# Designing a minibinder against an HPr family phosphocarrier protein

The target is an HPr family phosphocarrier protein from Desulfogranum marinum.

Target sequence: MSQVIASYNIGNSKGVHGRVATKLAEIALEFDVEVLIEHNGSQVSCDSILDVLSMALVHGSEVQVILSGEKARSALVEIGAVLTAENDP

Starting binder: QELERIRKIFEKLEEIVEEFKEMLEKQGVDEDKARRIPRMMREYIEIQRRLLAEKSPETRRRYREWRRVFAADPYLREFLRYALRKLRRAL

The two are predicted to dock like this:
């Protein structure tokens, strides 16, 4: 079982809003990985768009992501790109 | 503001389910698939609603089971991928 962990600062000026949350769910499904986001002691799965939105991650928020699955390393590249991007996906 | 975003997400998901029903009717898929796909998408909507209202271990377990069913069937997974892509573009 492969697990990878990384930290990012949210790059989008609107934070992790609906379009970002949906893209994270798309990546998790595409790579068949579980993607957990941890912030301030709270942890949610990217499979739940509404749970991600409930974290209210704003620009500059520091998050830890925990990816599990055979393609976790490949998925991490895409997840990190989405989380740090200034523009909407 | 947050409630409005959540309301918009649910509204769009229900629209997507109706679009799937129309697509399935045009494609002539068998009756079991034509019934299963919209049912599973509505179950996803209900799980999301329940997670928002209550964060119970039971609801989390139901979500994992739902995901397992979709992940095991490439046909259902493609419909979910399509639905997520369409939802993202609407938001």
């Amino acid at each position: 079982m492969s697990q990878v962990i990384a930290s990012y600062n949210i790059g989008n000026s609107k934070g992790v809003h609906g379009r970002v949350a949906t893209k994270l769910a798309e990546i998790a499904l595409e790579f068949d990985v579980e993607v957990l986001i941890e912030h301030n002691g709270s942890q949610v799965s990217c499979d739940s768009i509404l749970d991600v939105l409930s974290m209210a991650l704003v620009h500059g928020s520091e998050v830890q992501v925990i990816l599990s699955g055979e393609k976790a390393r490949s998925a991490l590249v895409e997840i990190g790109a989405v989380l740090t991007a200034e523009n909407d996906p | 503001q947050e409630l409005e975003r959540i309301r918009k997400i649910f509204e769009k998901l229900e629209e997507i389910v109706e679009e799937f029903k129309e697509m399935l009717e045009k494609q002539g898929v068998d009756e079991d698939k034509a019934r299963r796909i919209p049912r599973m998408m509505r179950e996803y909507i209900e799980i999301q609603r329940r997670l928002l209202a209550e964060k119970s271990p039971e609801t989390r377990r139901r979500y994992r089971e739902w995901r397992r069913v979709f992940a095991a069937d490439p046909y259902l997974r493609e419909f979910l991928r399509y639905a997520l892509r369409k939802l993202r573009r609407a938001l």

All structures here are model-generated, and the effects on binding are predicted from them rather than measured.

## I9W/R67I/L80A/R88Y

How does I9W/R67I/L80A/R88Y compare with the starting binder, our first template? It underperforms in silico. In the template, I9 and L80 rest against target L50 and L29, while R67 and R88 form salt bridges with target D47 and E26. The mutations remove both charges, but the variant cannot be placed reliably, so its contacts are unknown.

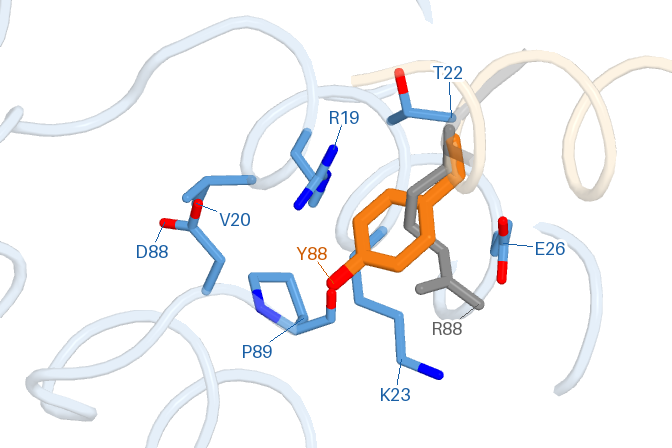
R88Y overlaid on the earlier pose near target R19, T22, K23 and E26, with the old side chain gray, the new orange and the target blue. Throughout, dashed lines are the polar contacts of just the one model drawn; the discussion ignores those that don't recur across predictions.

## E2D/R5Y/F10A/L80E

What does E2D/R5Y/F10A/L80E do? By the model, it makes binding less likely. No dependable pose emerges. Shrinking F10 beside target L50 and putting a charge beside target L29 may both cost hydrophobic contact.

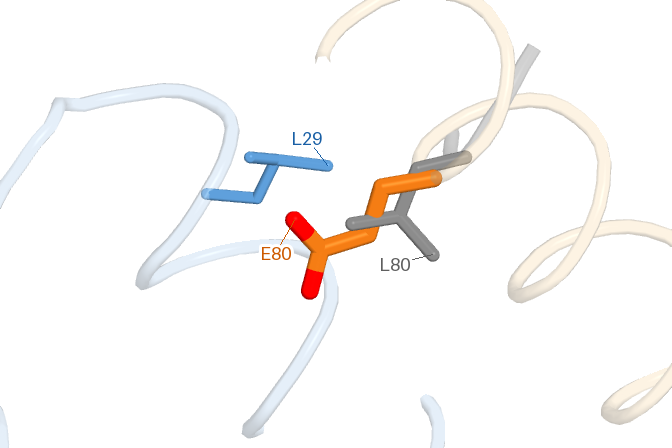
L80E beside target L29.

## F10Y/R77E/L80A/L91I

How does F10Y/R77E/L80A/L91I fare? It underperforms in silico. Template F10 meets target L50, R77 and L80 meet target L29, and L91 meets target G18 and R19. With the new pose uncertain, no single mutation can be blamed.

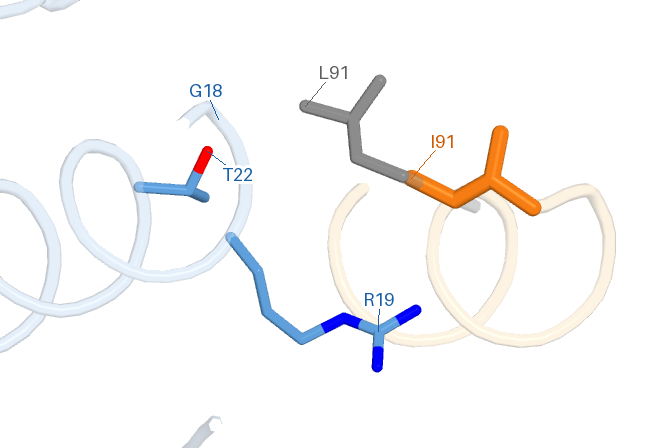
L91I overlaid on the earlier pose near target G18, R19 and T22.

## K55W

What follows from K55W alone? The variant is less likely to bind, by the model. Binder loop residue K55 only grazes target D51. A bulky, neutral ring may suit this polar spot poorly, though there is no reliable pose to confirm it.

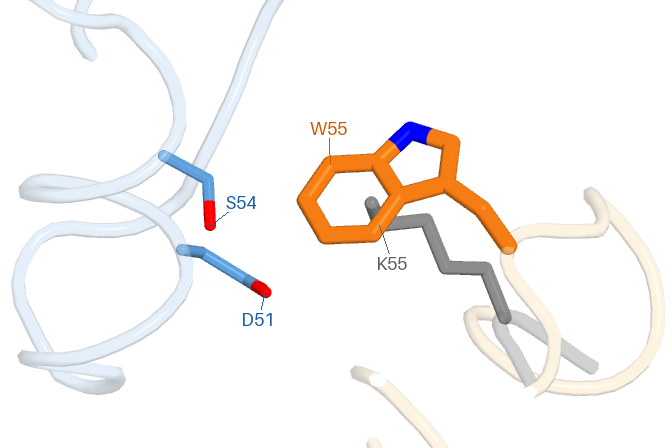
K55W near target D51 and S54.

## L51Y

Does L51Y make a difference? Yes, it underperforms in silico. L51, on binder helix 2, lies at the fringe of target S48 and D51. Those faint contacts do not explain the loss, and tyrosine's placement is unresolved.

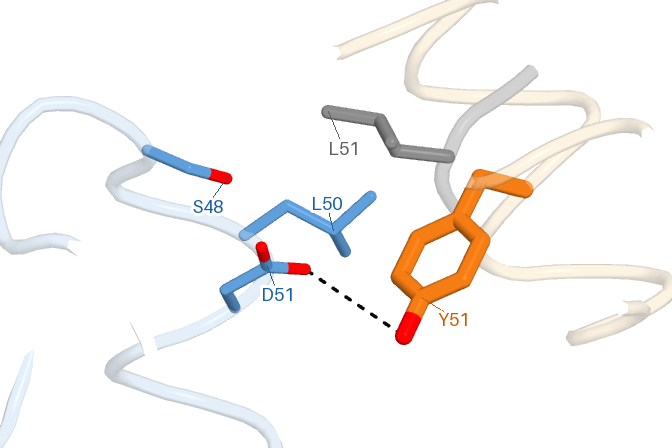
L51Y near target S48, L50 and D51.

## R81D/L91T

What happens with R81D/L91T? Binding is less likely, by the model, and the pose is uncertain. Binder R81 skims target L29 and E30, so aspartate might be repelled by that glutamate. Threonine might also lose the terminal leucine's fit against target G18.

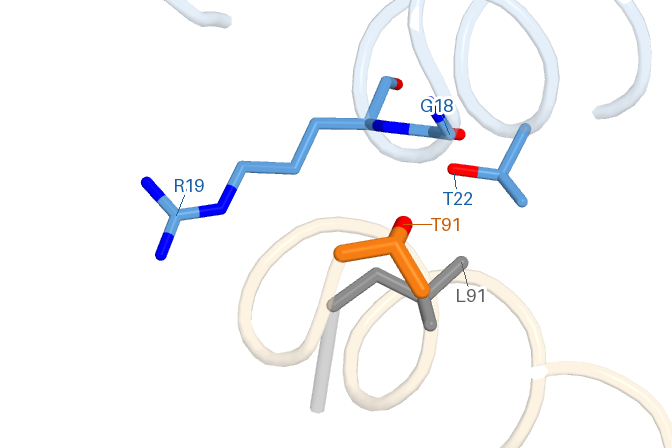
L91T near target G18, R19 and T22.

## P38R/Y44F/K55R/R67Y

How does P38R/Y44F/K55R/R67Y compare? It far outperforms the template in silico and replaces it. On binder helix 3, Y67 lies against target D47 without arginine's salt bridge, while loop residue R55 gains a hydrogen bond to target S54. Binder R38 and F44 make no lasting target contact.

Elsewhere, binder R64 reaches target L36 and S45, and R77 hydrogen-bonds to the target's L29 backbone, although Q48 loses its bond to target S48. Broader contact may explain the gain, but no mutation is isolated.

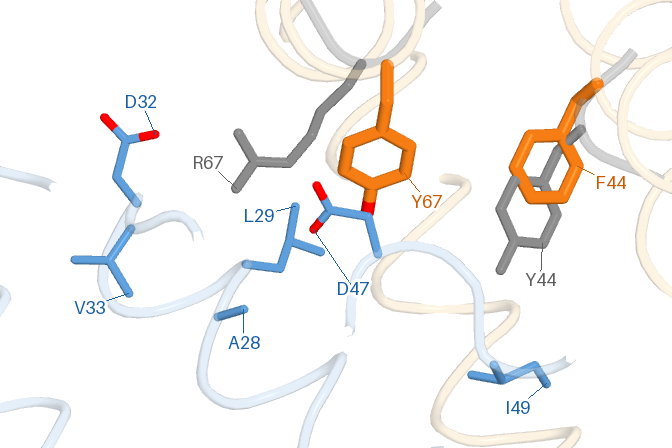
R67Y and Y44F with target L29, D32, D47 and I49.

## R55W/R88K

What is the effect of R55W/R88K? The variant is far less likely to bind, by the model, and has no trustworthy pose. Tryptophan may forfeit the bond to target S54. Lysine keeps R88's charge but lacks its broad guanidinium group, which may matter against target R19, T22, K23 and E26.

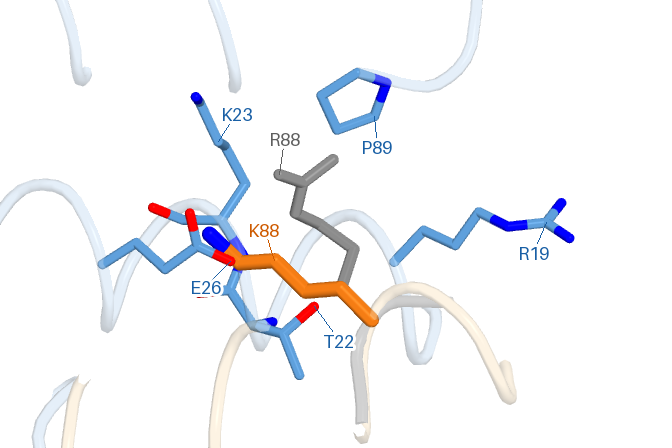
R88K overlaid on the earlier pose near target R19, T22, K23 and E26.

## R5E

What does the charge reversal R5E do? It outperforms the template in silico and is carried forward. On binder helix 1, R5 only brushes target L53, whereas E5 hydrogen-bonds to the backbone of target G18. That glycine begins a helix, where exposed backbone NH groups often welcome a carboxylate, a plausible reason for the gain.

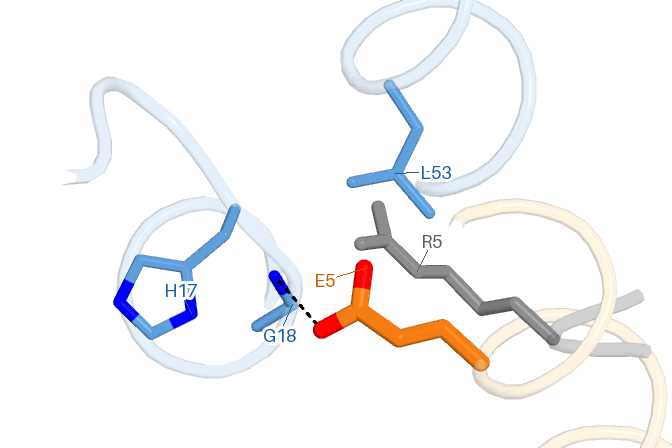
R5E near target H17, G18 and L53.

## R64S/R85I

Where does R64S/R85I land? It performs about the same in silico, so the template stays. Serine gives up a salt bridge to target E34 and close contact with target L36 and S45, while binder position 85 remains marginal to target E26. Binder R64 thus seems dispensable, unless isoleucine compensates.

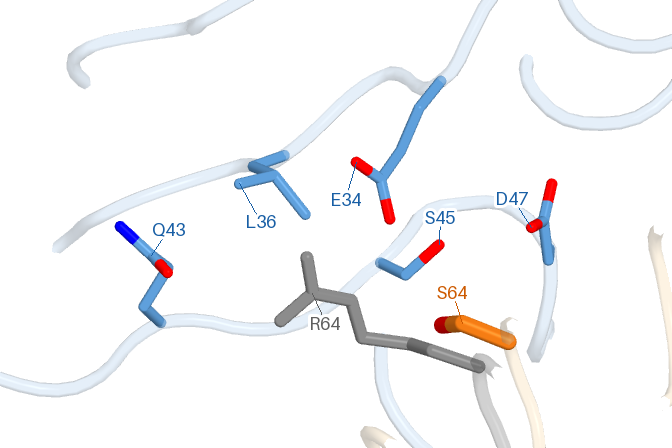
R64S near target E34, L36 and S45.

## F10E/L52M/R60H/R77N

How does F10E/L52M/R60H/R77N perform? By the model, it is much less likely to bind. Replacing R60 and R77 removes salt bridges to target D51 and D32, and E10 sets a charge against hydrophobic target L50. These costs seem to outweigh added contacts, including those of M52 with target D51 and S54.

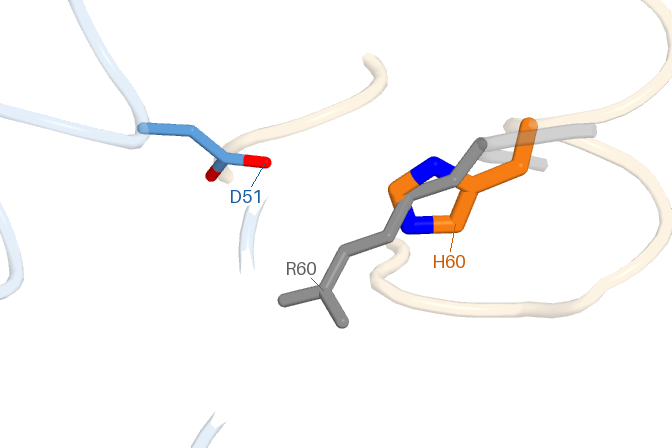
R60H near target D51, with the old binder overlaid on the new pose.

## Y67W

What comes of the aromatic swap Y67W? It underperforms by a wide margin in silico. Tryptophan keeps the contact with target D47 and even adds a hydrogen bond to it, so the contacts do not explain the drop. The larger ring may simply fit less well.

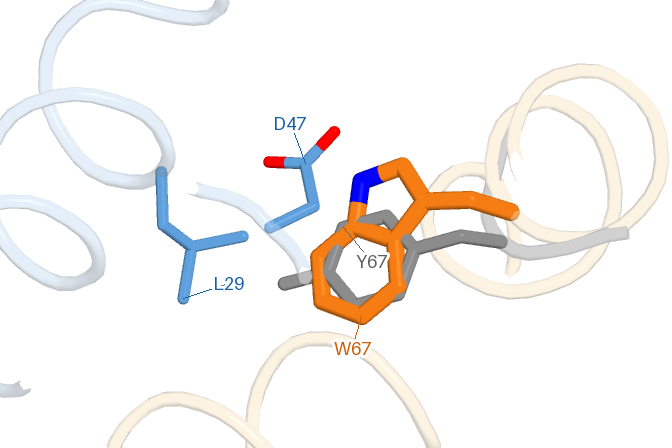
Y67W near target L29 and D47.

## E5D/I9L/R55Y/R60A

Does E5D/I9L/R55Y/R60A shift the prediction? It leaves the design less likely to bind, by the model. Binder D5 retains the bond to target G18, and L9 still meets target I49. Alanine, however, loses R60's contact with target V44 and salt bridge to target D51. Binder Y55 now touches that aspartate, but probably cannot substitute for a positive charge.

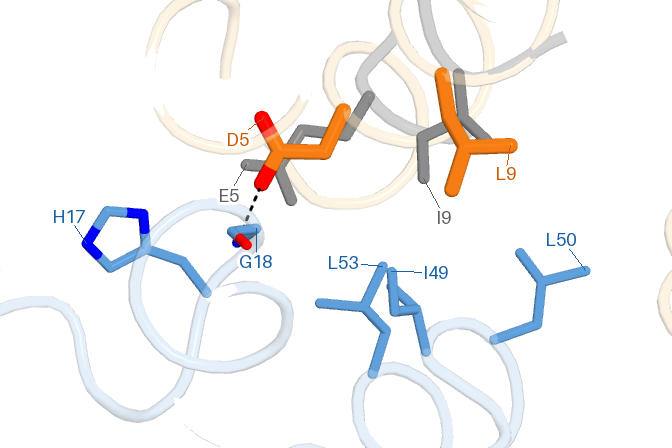
E5D and I9L near target G18, I49 and L50.

## I6M/Y67K/R77E/R81Y

What results from I6M/Y67K/R77E/R81Y? The variant underperforms heavily in silico. Its placement is unresolved, but it removes the ring beside target D47, and E77 may repel target D32, the former arginine's salt-bridge partner.

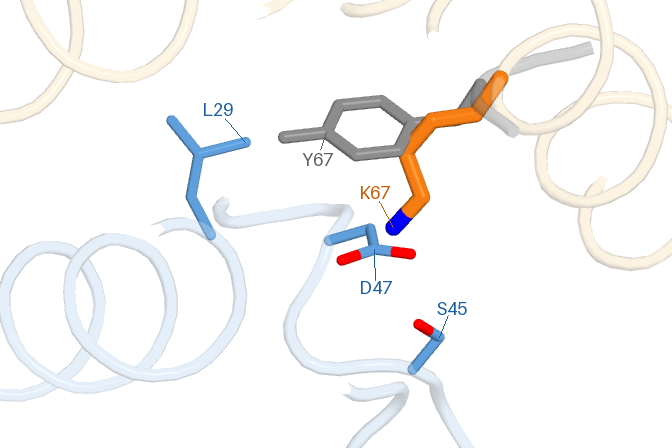
Y67K overlaid on the earlier pose near target L29, S45 and D47.

## E5Y/I9Y/L52Y/Y63N

How does E5Y/I9Y/L52Y/Y63N turn out? Binding is far less likely, by the model. Binder Y5 trades the bond to target G18 for contact with target L53. Y9 shifts from target I49 to L50, which binder Y52 now scarcely reaches, and N63 loses the bond to the target's D47 backbone. Losing both backbone bonds may contribute.

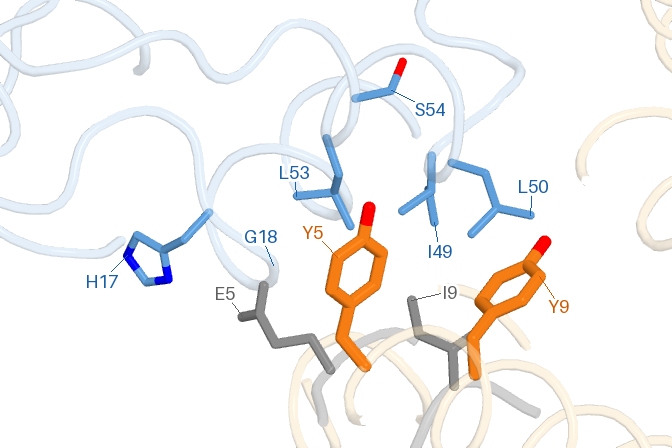
E5Y and I9Y near target G18, I49, L50 and L53.

## R68H/L80F

What does R68H/L80F change? The design underperforms sharply in silico. H68 loses only a faint contact with target E34, and F80, on binder helix 4, still meets target L29. Binder L84 gains contact with target T22 while R60 leaves target V44, suggesting that the bigger side chain may shift the binder.

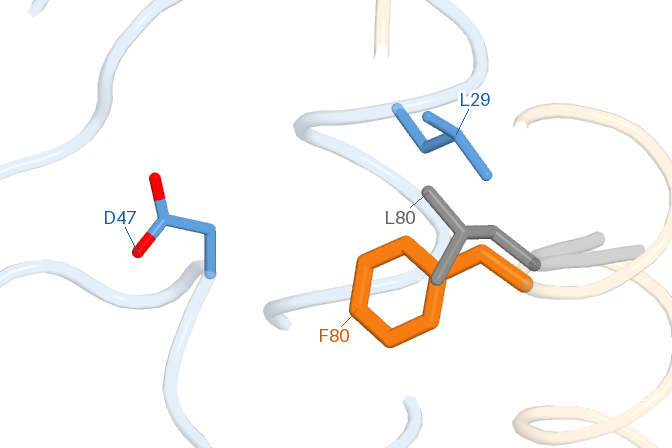
L80F near target L29 and D47.

## F10L/Y63T

How does F10L/Y63T fare? It is much less likely to bind, by the model. Binder L10 still rests on target L50. Y63 lies against target D47 and S48 and bonds to the former's backbone, whereas the shorter threonine holds no contact, making it the likelier cause.

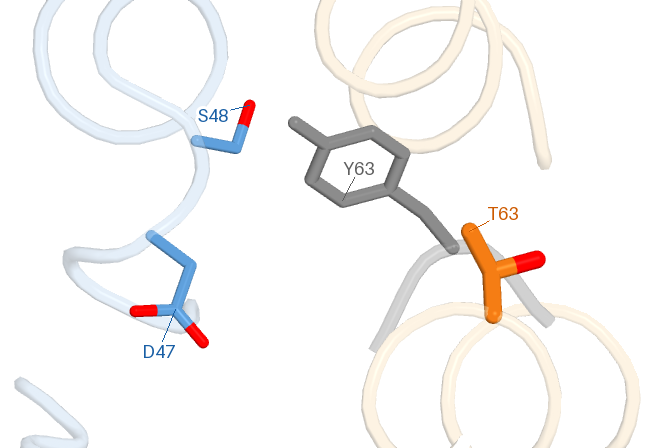
Y63T near target D47 and S48.

## Y63R/R89K

What about Y63R/R89K? It underperforms in silico. Binder R63 forms a salt bridge with target D51, which apparently does not replace tyrosine's fit against target D47 and S48. Binder position 89 hardly meets target R19 before or after.

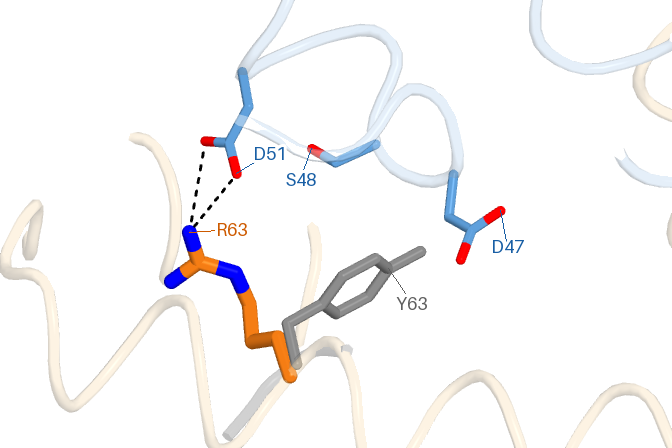
Y63R near target D47, S48 and D51.

## Q1S/E2L

What does Q1S/E2L do at the binder's N-terminus? It outperforms the template in silico and is kept. E2 only skirts target L53 and S54, whereas L2 settles against target L53, plausibly extending the hydrophobic interface. Binder position 1 makes no stable contact either way, so leucine is the likelier contributor, though it is not tested alone.

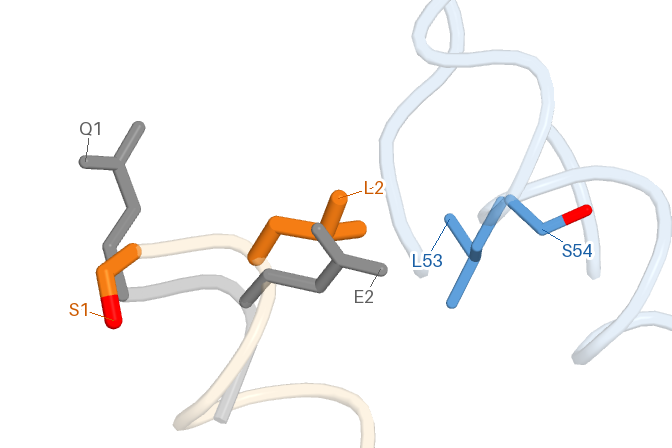
E2L and Q1S with target L53 and S54.

## Q1S/E2L/R5E/P38R/Y44F/K55R/R67Y

The best design carries these mutations. By the model, it is far more likely to bind than the starting binder, and its interface is predicted with confidence.

Final sequence: SLLEEIRKIFEKLEEIVEEFKEMLEKQGVDEDKARRIRRMMREFIEIQRRLLAERSPETRRRYREWYRVFAADPYLREFLRYALRKLRRAL

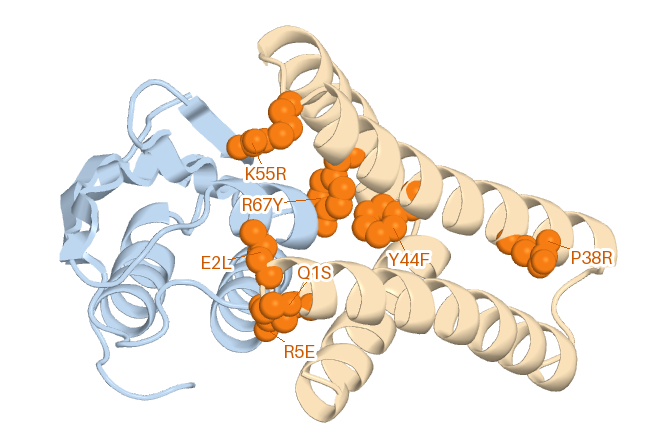
The final complex, with the target pale blue, the binder pale orange and side chains that differ from the start as orange spheres.

## What this target wants from a binder

The predictions favor hydrophobic cover for target I49, L50 and L53, supplied by binder L2, I6, I9, F10 and L52. Binder L80 and L84 cover a second patch at target A25, E26 and L29.

Around these patches, they favor a carboxylate at binder position 5 for the target's G18 backbone, and tyrosines at 63 and 67 against target D47. Binder arginines 60, 77 and 88 pair with target D51, D32 and E26, and R55 bonds to target S54, although the support for these arginines comes from combined mutations.

The predictions argue against tryptophan at binder position 55 or 67 and tyrosine at 51. Less directly, they discourage acidic residues at 10, 77 or 80, and shorter side chains at 60 or 63.